Our target was a plasmid stabilization protein from Bacillota, possibly a single domain of it: MVMQNVNLAYKLIYRKEAVKFLAKQEKEVQERIAIALKGLLYIPPQGDIKKMRGHQGLYRLRVGTYRILFRIDHHEQMIYIEAIGNRGDVY

Our starting binder was this nanobody: EVQLVESGGGLVQPGGSLTLSCAASGSISSILITAWYRQAPGKKRELVAGIDDDGDTFYMDSVKGRFTISRDNAKNSVYLQMNSLRAEDTAVYYCAAFVTVPSLLPLYWGQGTLVTVSS

A model of the two together, with the target as the first chain:
Amino acid sequence: MVMQNVNLAYKLIYRKEAVKFLAKQEKEVQERIAIALKGLLYIPPQGDIKKMRGHQGLYRLRVGTYRILFRIDHHEQMIYIEAIGNRGDVY
Amino acid sequence: EVQLVESGGGLVQPGGSLTLSCAASGSISSILITAWYRQAPGKKRELVAGIDDDGDTFYMDSVKGRFTISRDNAKNSVYLQMNSLRAEDTAVYYCAAFVTVPSLLPLYWGQGTLVTVSS
Repeated sequence: MVMQNVNLAYKLIYRKEAVKFLAKQEKEVQERIAIALKGLLYIPPQGDIKKMRGHQGLYRLRVGTYRILFRIDHHEQMIYIEAIGNRGDVY
Repeated sequence: EVQLVESGGGLVQPGGSLTLSCAASGSISSILITAWYRQAPGKKRELVAGIDDDGDTFYMDSVKGRFTISRDNAKNSVYLQMNSLRAEDTAVYYCAAFVTVPSLLPLYWGQGTLVTVSS
């Protein structure tokens, strides 16, 4: 069953500026980032993910030259997309 | 579960005007940004204008002062008023919606509407 590999209890929540950045990209970039964000909902989460040193609970998902900063709230089952940008722009 | 339907495209002379509309249905309360894109033959799809859920707007430089994006919440519709049209504005125009609560993808597209500016 295809649905058993996706954690349907978790939801993605975007900061408005992250969505504005995504909206300004070319369609191909938007689709690549959207697919990568979908990967965060898999069990286990998929993608080039690293925990950010010095920032409690903050993770980075790498997509080519782009970086996505996110936090996971396991109690509320939320993934907060804090920033999307080019490398160097999201630190 | 957001559906977008564009309309209002057509043939117009340089210097003319046209209004595009994008009607949204489905889970429309999840929409953070509605935006217009365009794709001319042989070119990549590019952002034209967007409007967020607070009513803040943004535009590509080449359309500022000529195009206006607006929203009518009663009709669940977003409009692109295009004035002072030029040959380089010829393209298929697409509406897109960016959402906060996923059905697995953060964005939805309409089917596109053709705008032709020719003398």

The site comprised a target strand, Lys11 to Tyr14, and a helical surface where Val19 and Ala23 lay among lysines. The nanobody's binding loops divided this ground: CDR1 lay over Val19, CDR2 offered aspartates to Lys16 and Lys20, and CDR3 reached from helix to strand. Residues are numbered sequentially along each chain, without an antibody scheme. All structures were computer models, and all outcomes were predicted from them rather than measured.

## Trial 1: Position 98

We began in CDR3, with tyrosine in place of Phe98, which rested on the target's Val19, Leu22 and Ala23. Predicted affinity was much lower, so the starting design remained the current lead. No reliable model of the complex emerged. A buried hydroxyl needs a hydrogen-bond partner, and this version of the loop may have been unable to position it near one.

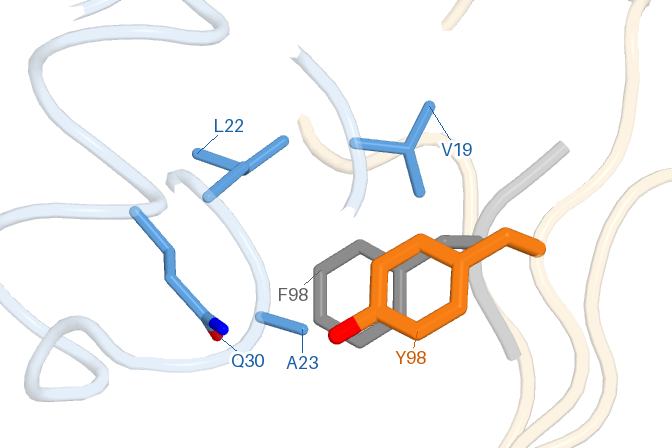
Tyrosine (orange) in place of the binder's Phe98 (gray), with target residues Val19, Leu22, Ala23 and Gln30 (blue). Dashes in these pictures mark polar contacts in a single prediction; the description keeps to bonds found in a majority of the models.

## Trial 2: Position 102

Next came tryptophan in place of Pro102, a CDR3 residue lying against the target's Lys11 and Leu12. Predicted affinity was lower, and proline stayed. The binder's placement was uncertain, so we can only suppose that the large ring crowded the strand or that the loop missed proline's rigidity.

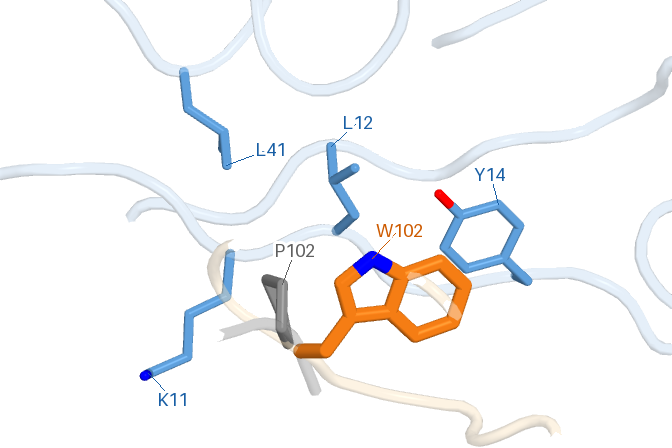
Tryptophan in place of Pro102, with target Lys11, Leu12, Tyr14 and Leu41.

## Trial 3: Positions 98 and 104

Here CDR3 received valine in place of Phe98 and tyrosine in place of Leu104. The phenylalanine covered the target's Val19, Leu22 and Ala23, while the leucine grazed its Lys38 and Leu41. The pair gave much lower predicted affinity and was dropped. There was no dependable structure to inspect. Valine may have been too short to cover the helix, but either edit could have been responsible.

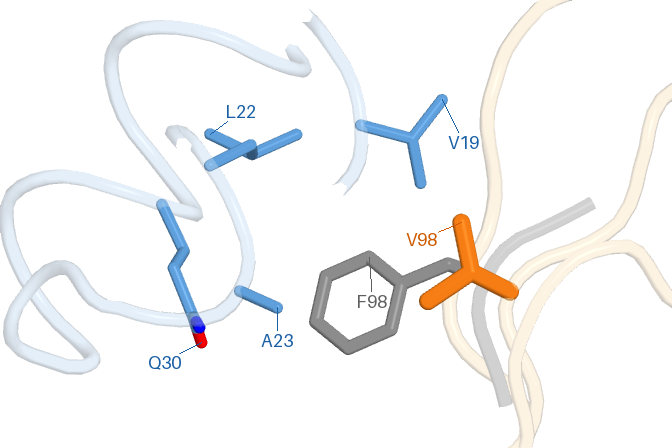
Valine in place of Phe98, with target Val19, Leu22, Ala23 and Gln30.

## Trial 4: Positions 33 and 54

This trial put threonine in place of Ile33 in CDR1 and asparagine in place of Asp54 in CDR2. The isoleucine touched the target's Val19 and Lys20, and the aspartate formed a salt bridge with its Lys16. Predicted affinity came out lower, and neither edit was kept. The new contacts could not be established, though a less hydrophobic side chain and a missing negative charge were both plausible costs.

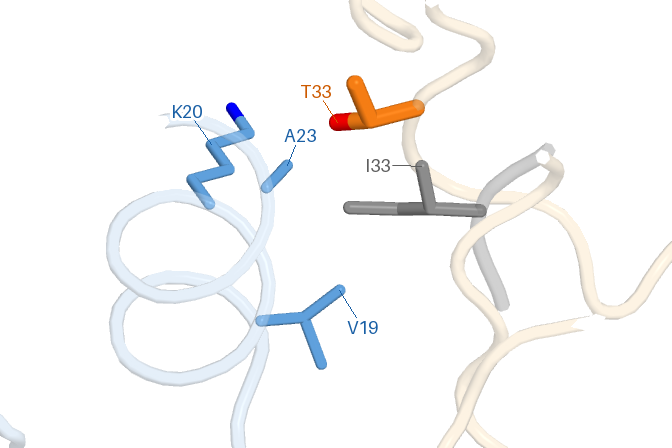
Threonine in place of Ile33, with target Val19, Lys20 and Ala23.

## Trial 5: Position 100

Back in CDR3, we had glutamine in place of Thr100, which only brushed the target strand at Leu12, Ile13 and Tyr14. Predicted affinity was higher, and this design became the current lead.

Gln100 lay against Ile13 and Tyr14 and hydrogen-bonded to the Tyr14 backbone. Nearby, the binder's Ser103 gained a hydrogen bond to the backbone of target Tyr10, and its Leu105 settled onto Tyr14 and Val19, although its Leu32, Arg45 and Leu107 lost contacts. The longer polar side chain probably reached backbone that threonine could not.

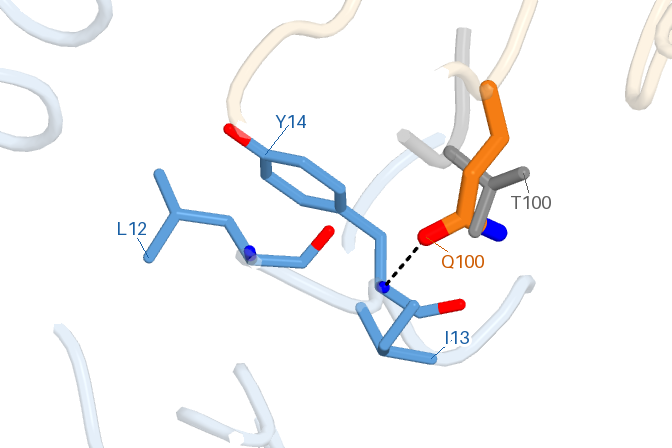
Glutamine in place of Thr100, with target Leu12, Ile13 and Tyr14.

## Trial 6: Positions 52 and 105

The edits were tyrosine in place of Asp52 in CDR2 and valine in place of Leu105 in CDR3. The aspartate touched the target's Lys16 and Lys20, forming a salt bridge with the latter, and the leucine covered its Tyr14 and Val19. Predicted affinity was lower than for the current lead, which stood.

Tyr52 met Lys16 and hydrogen-bonded to its backbone, but the Lys20 bridge was gone, and Val105 reached only Tyr14. The binder's Asp56 also took over a Lys16 bridge from Asp53. Lost charge pairing, reduced hydrophobic cover or both may have accounted for the decline.

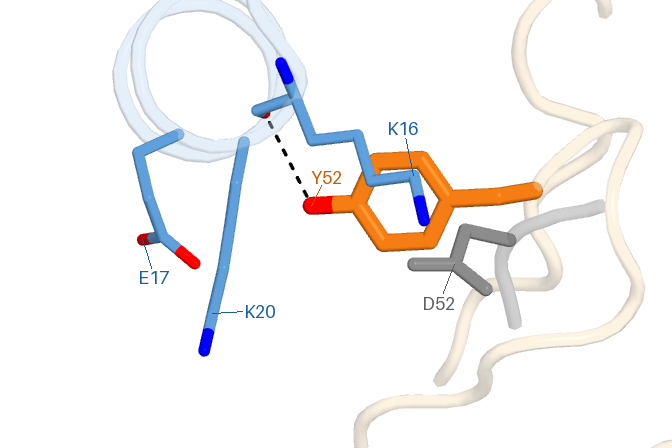
Tyrosine in place of Asp52, with target Lys16, Glu17 and Lys20.

## Trial 7: Position 105

Then came methionine in place of Leu105, the same leucine that sat on the target's Tyr14 and Val19. The result was lower predicted affinity, so leucine remained. Methionine touched target Ala34 instead, and the binder shifted, gaining contacts through Leu32 and Leu104 while losing some through Asp52, Phe58 and Gln100. Leucine's combination of length and branching seemed to suit this spot.

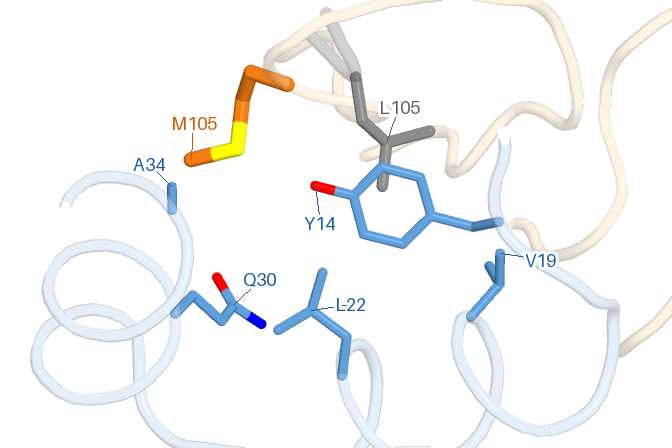
Methionine in place of Leu105, with target Tyr14, Val19, Leu22, Gln30 and Ala34.

## Trial 8: Position 103

This edit was threonine in place of Ser103, the CDR3 residue hydrogen-bonded to the backbone of target Tyr10. Predicted affinity was essentially unchanged, and serine was retained. Threonine gave up that bond but touched target Leu41, while the binder's Pro102 gained a backbone hydrogen bond with Leu12. The gains and the loss may have cancelled.

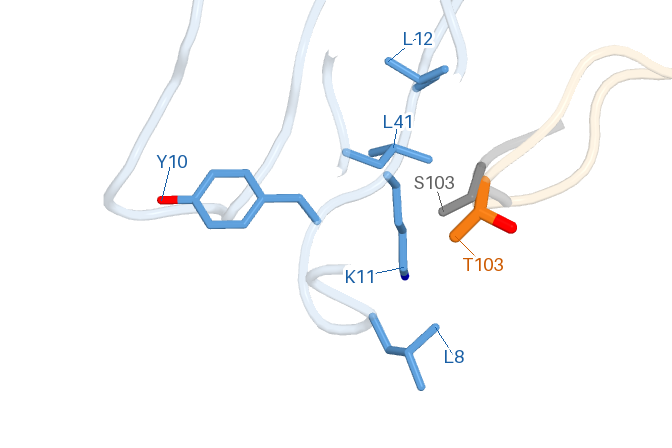
Threonine in place of Ser103, with target Tyr10, Lys11, Leu12 and Leu41.

## Trial 9: Positions 98 and 104

CDR3 now received tyrosine in place of Phe98 and aspartate in place of Leu104. In the current lead, the phenylalanine rested on the target's Val19 and Ala23, and the leucine skimmed its Tyr14 and Lys38. Together the edits gave higher predicted affinity, and both were carried forward.

Tyr98 kept the ring's contacts and added a hydrogen bond to target Gln30, while Asp104 formed a salt bridge with Lys38. The binder's Ser103 moved its hydrogen bonding from the Tyr10 backbone to that of Leu12. Recall that this same tyrosine, alone, had fared very poorly. Perhaps Gln100 or Asp104 helped seat the loop so that the hydroxyl found a partner, or perhaps the salt bridge outweighed a cost. The trial could not separate these readings.

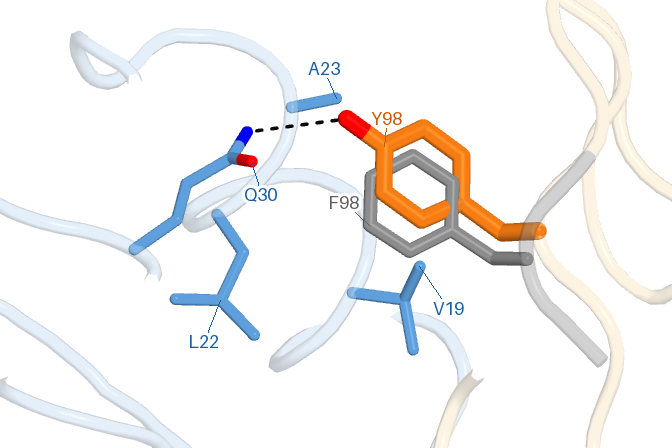
Tyrosine in place of Phe98, with target Val19, Leu22, Ala23 and Gln30.

## Trial 10: Positions 104 and 105

In the same loop came asparagine in place of Asp104, which paired with target Lys38, and threonine in place of Leu105, which covered Tyr14 and Val19. Predicted affinity was far lower, and the current lead held. Asn104 made only glancing contact, Thr105 made none that persisted, and Ser103 lost a hydrogen bond to target Leu12. Removing a charge pair and a hydrophobic anchor side by side probably loosened the loop, though each edit's share was unknown.

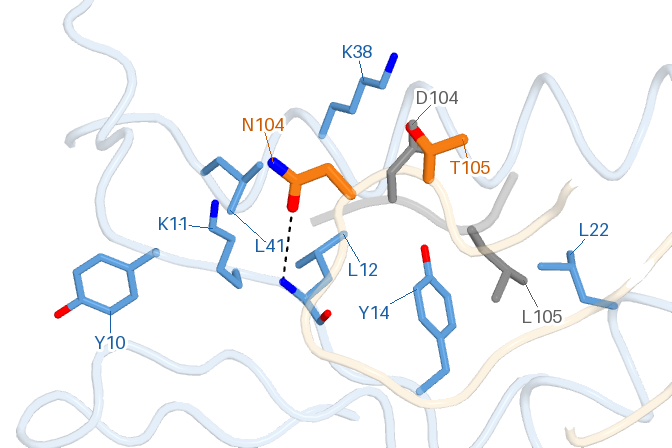
Asparagine in place of Asp104 and threonine in place of Leu105, with target residues including Leu12, Tyr14, Lys38 and Leu41.

## Trial 11: Position 100

Next was tryptophan in place of Gln100, which touched the target's Ile13 and Tyr14 and bonded to the strand's backbone. With predicted affinity much lower, the edit was discarded. The complex could not be modelled with confidence, but a bulky, rigid ring was presumably a poor substitute for a slender amide beside the strand.

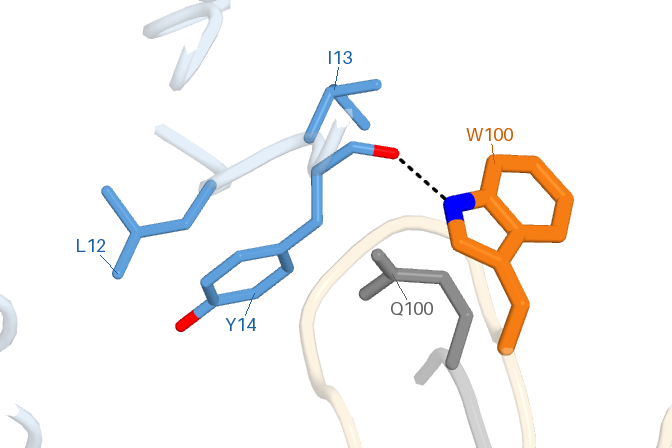
Tryptophan in place of Gln100, with target Leu12, Ile13 and Tyr14.

## Trial 12: Position 106

This trial put alanine in place of Pro106, a CDR3 residue that by now had no consistent contact with the target. Predicted affinity was higher, making this the current lead.

Alanine made no lasting contact either. Elsewhere, the binder's Gln100 gained a hydrogen bond to the Leu12 backbone, Ser103 met Lys11, and Phe58 met Lys24, while Gln100, Pro102 and Ser103 gave up other interactions. These exchanges did not clearly explain the gain; removing proline's constraint may have let the loop settle more comfortably.

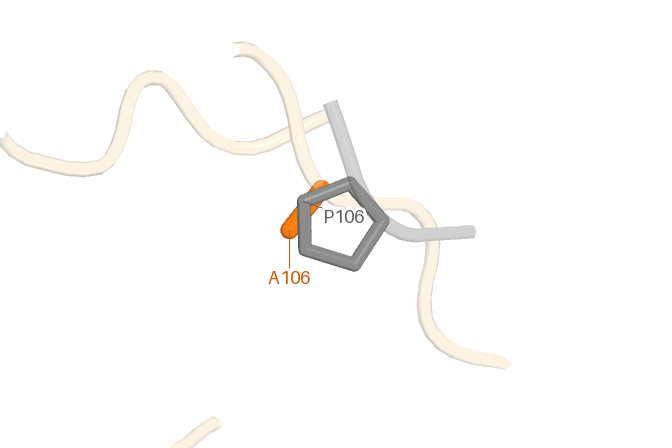
Alanine in place of Pro106, with no target residue near enough to be drawn.

## Trial 13: Position 58

Over in CDR2, we had glutamine in place of Phe58, whose ring lay along the target's Lys20 and Lys24. Predicted affinity hardly moved, and the edit was not adopted. Glutamine only grazed those lysines and Ala23, suggesting that the ring's contacts had contributed little.

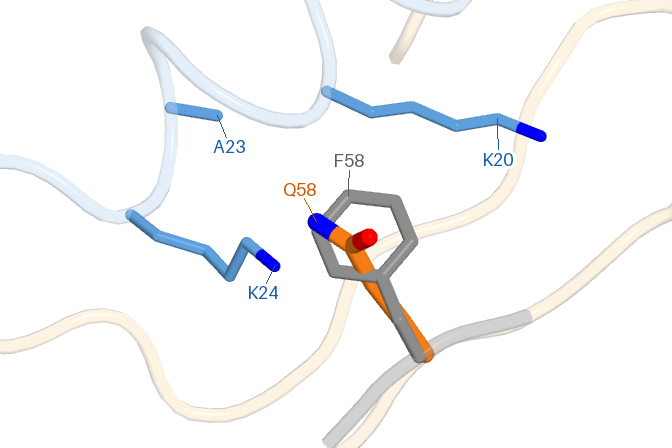
Glutamine in place of Phe58, with target Lys20, Ala23 and Lys24.

## Trial 14: Position 53

Also in CDR2 came glutamate in place of Asp53, a salt-bridge partner of target Lys16. This left predicted affinity about level, and aspartate stayed. Glu53 scarcely met Lys16, and the binder's Asp52 lost its packing against Lys20. Neighbouring Asp54 still paired with Lys16, which may have made the lost bridge dispensable.

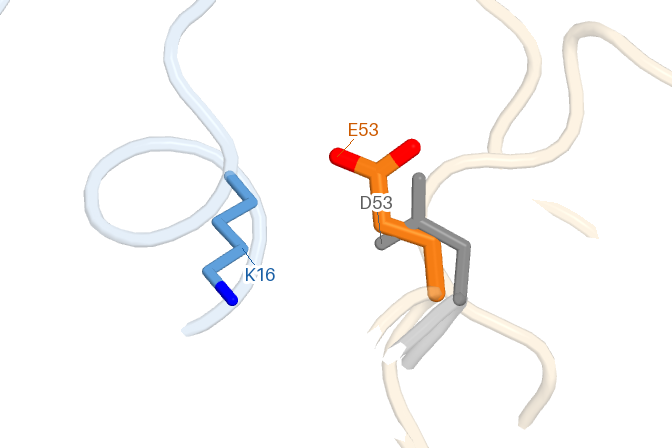
Glutamate in place of Asp53, with target Lys16.

## Trial 15: Position 32

In CDR1, the edit was isoleucine in place of Leu32, which lightly touched the target's Tyr14 and Val19. There was no real change in predicted affinity, so the current lead stood. Isoleucine did rest against target Lys16 and Val19, but closer contact here apparently added little.

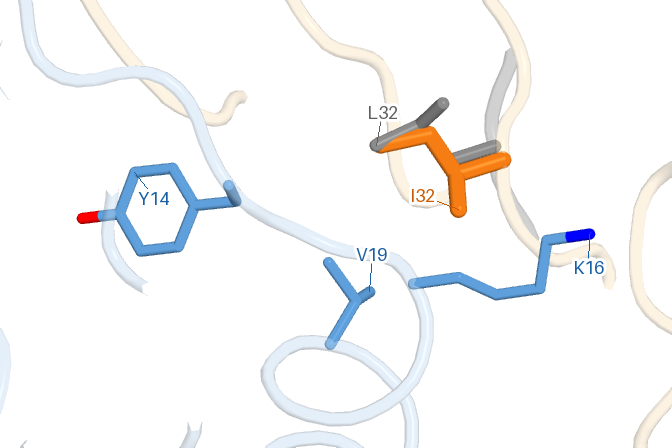
Isoleucine in place of Leu32, with target Tyr14, Lys16 and Val19.

## Trial 16: Positions 33 and 101

Here we had valine in place of Ile33 in CDR1 and arginine in place of Val101 in CDR3. The isoleucine touched the target's Val19 and Lys20, whereas Val101 had no regular partner. Predicted affinity was much the same, and neither edit was kept. Val33 held on to Val19 alone, Arg101 found no stable contact, and the binder's Asp104 lost a hydrogen bond to Tyr14. Hydrophobic cover on Val19 may have been enough at position 33, unless the edits offset each other.

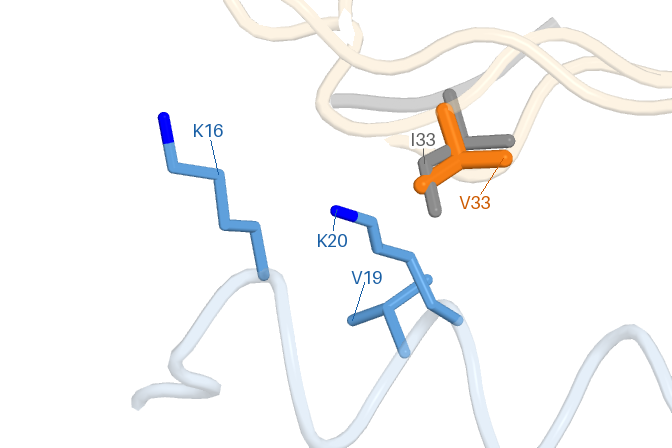
Valine in place of Ile33, with target Lys16, Val19 and Lys20.

## The resulting design

The best design carried glutamine in place of Thr100, tyrosine in place of Phe98, aspartate in place of Leu104 and alanine in place of Pro106, all in CDR3. Its interface was modelled with confidence, and its predicted affinity was far higher than at the start.

Its sequence was: EVQLVESGGGLVQPGGSLTLSCAASGSISSILITAWYRQAPGKKRELVAGIDDDGDTFYMDSVKGRFTISRDNAKNSVYLQMNSLRAEDTAVYYCAAYVQVPSDLALYWGQGTLVTVSS

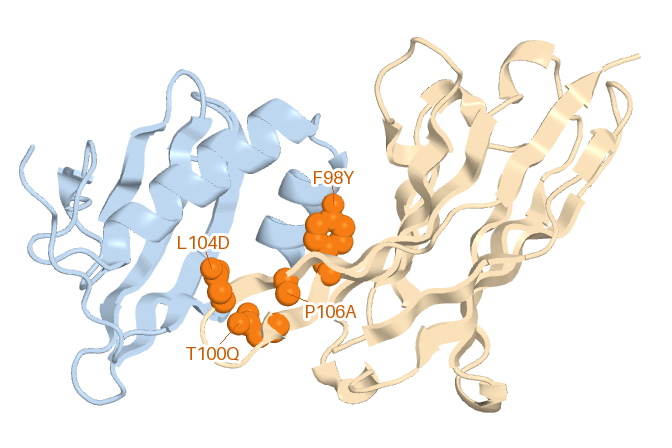
The whole final complex, with the target pale blue, the binder pale orange and the side chains that differ from the start as orange spheres.

So what did this target want from a binder? The predictions favored a CDR3 that hydrogen-bonded to the target strand's backbone through Gln100 and Ser103, with Leu105 covering Tyr14 and Val19, and alanine rather than proline at 106. With Gln100 present, they favored Tyr98 and Asp104 as a pair, the ring lying on the helix and reaching Gln30, the acid meeting Lys38. They also appeared to favor a hydrophobic residue at binder position 33 over Val19, and acids at 52 and 54 facing Lys20 and Lys16, although that evidence came from paired edits.

Binder positions 32, 53, 58, 101 and 103 tolerated the substitutions tried. The predictions argued against tryptophan at 100 or 102, against replacing Leu105, and against combinations that shrank the side chain at 98 or removed the charge at 52, 54 or 104.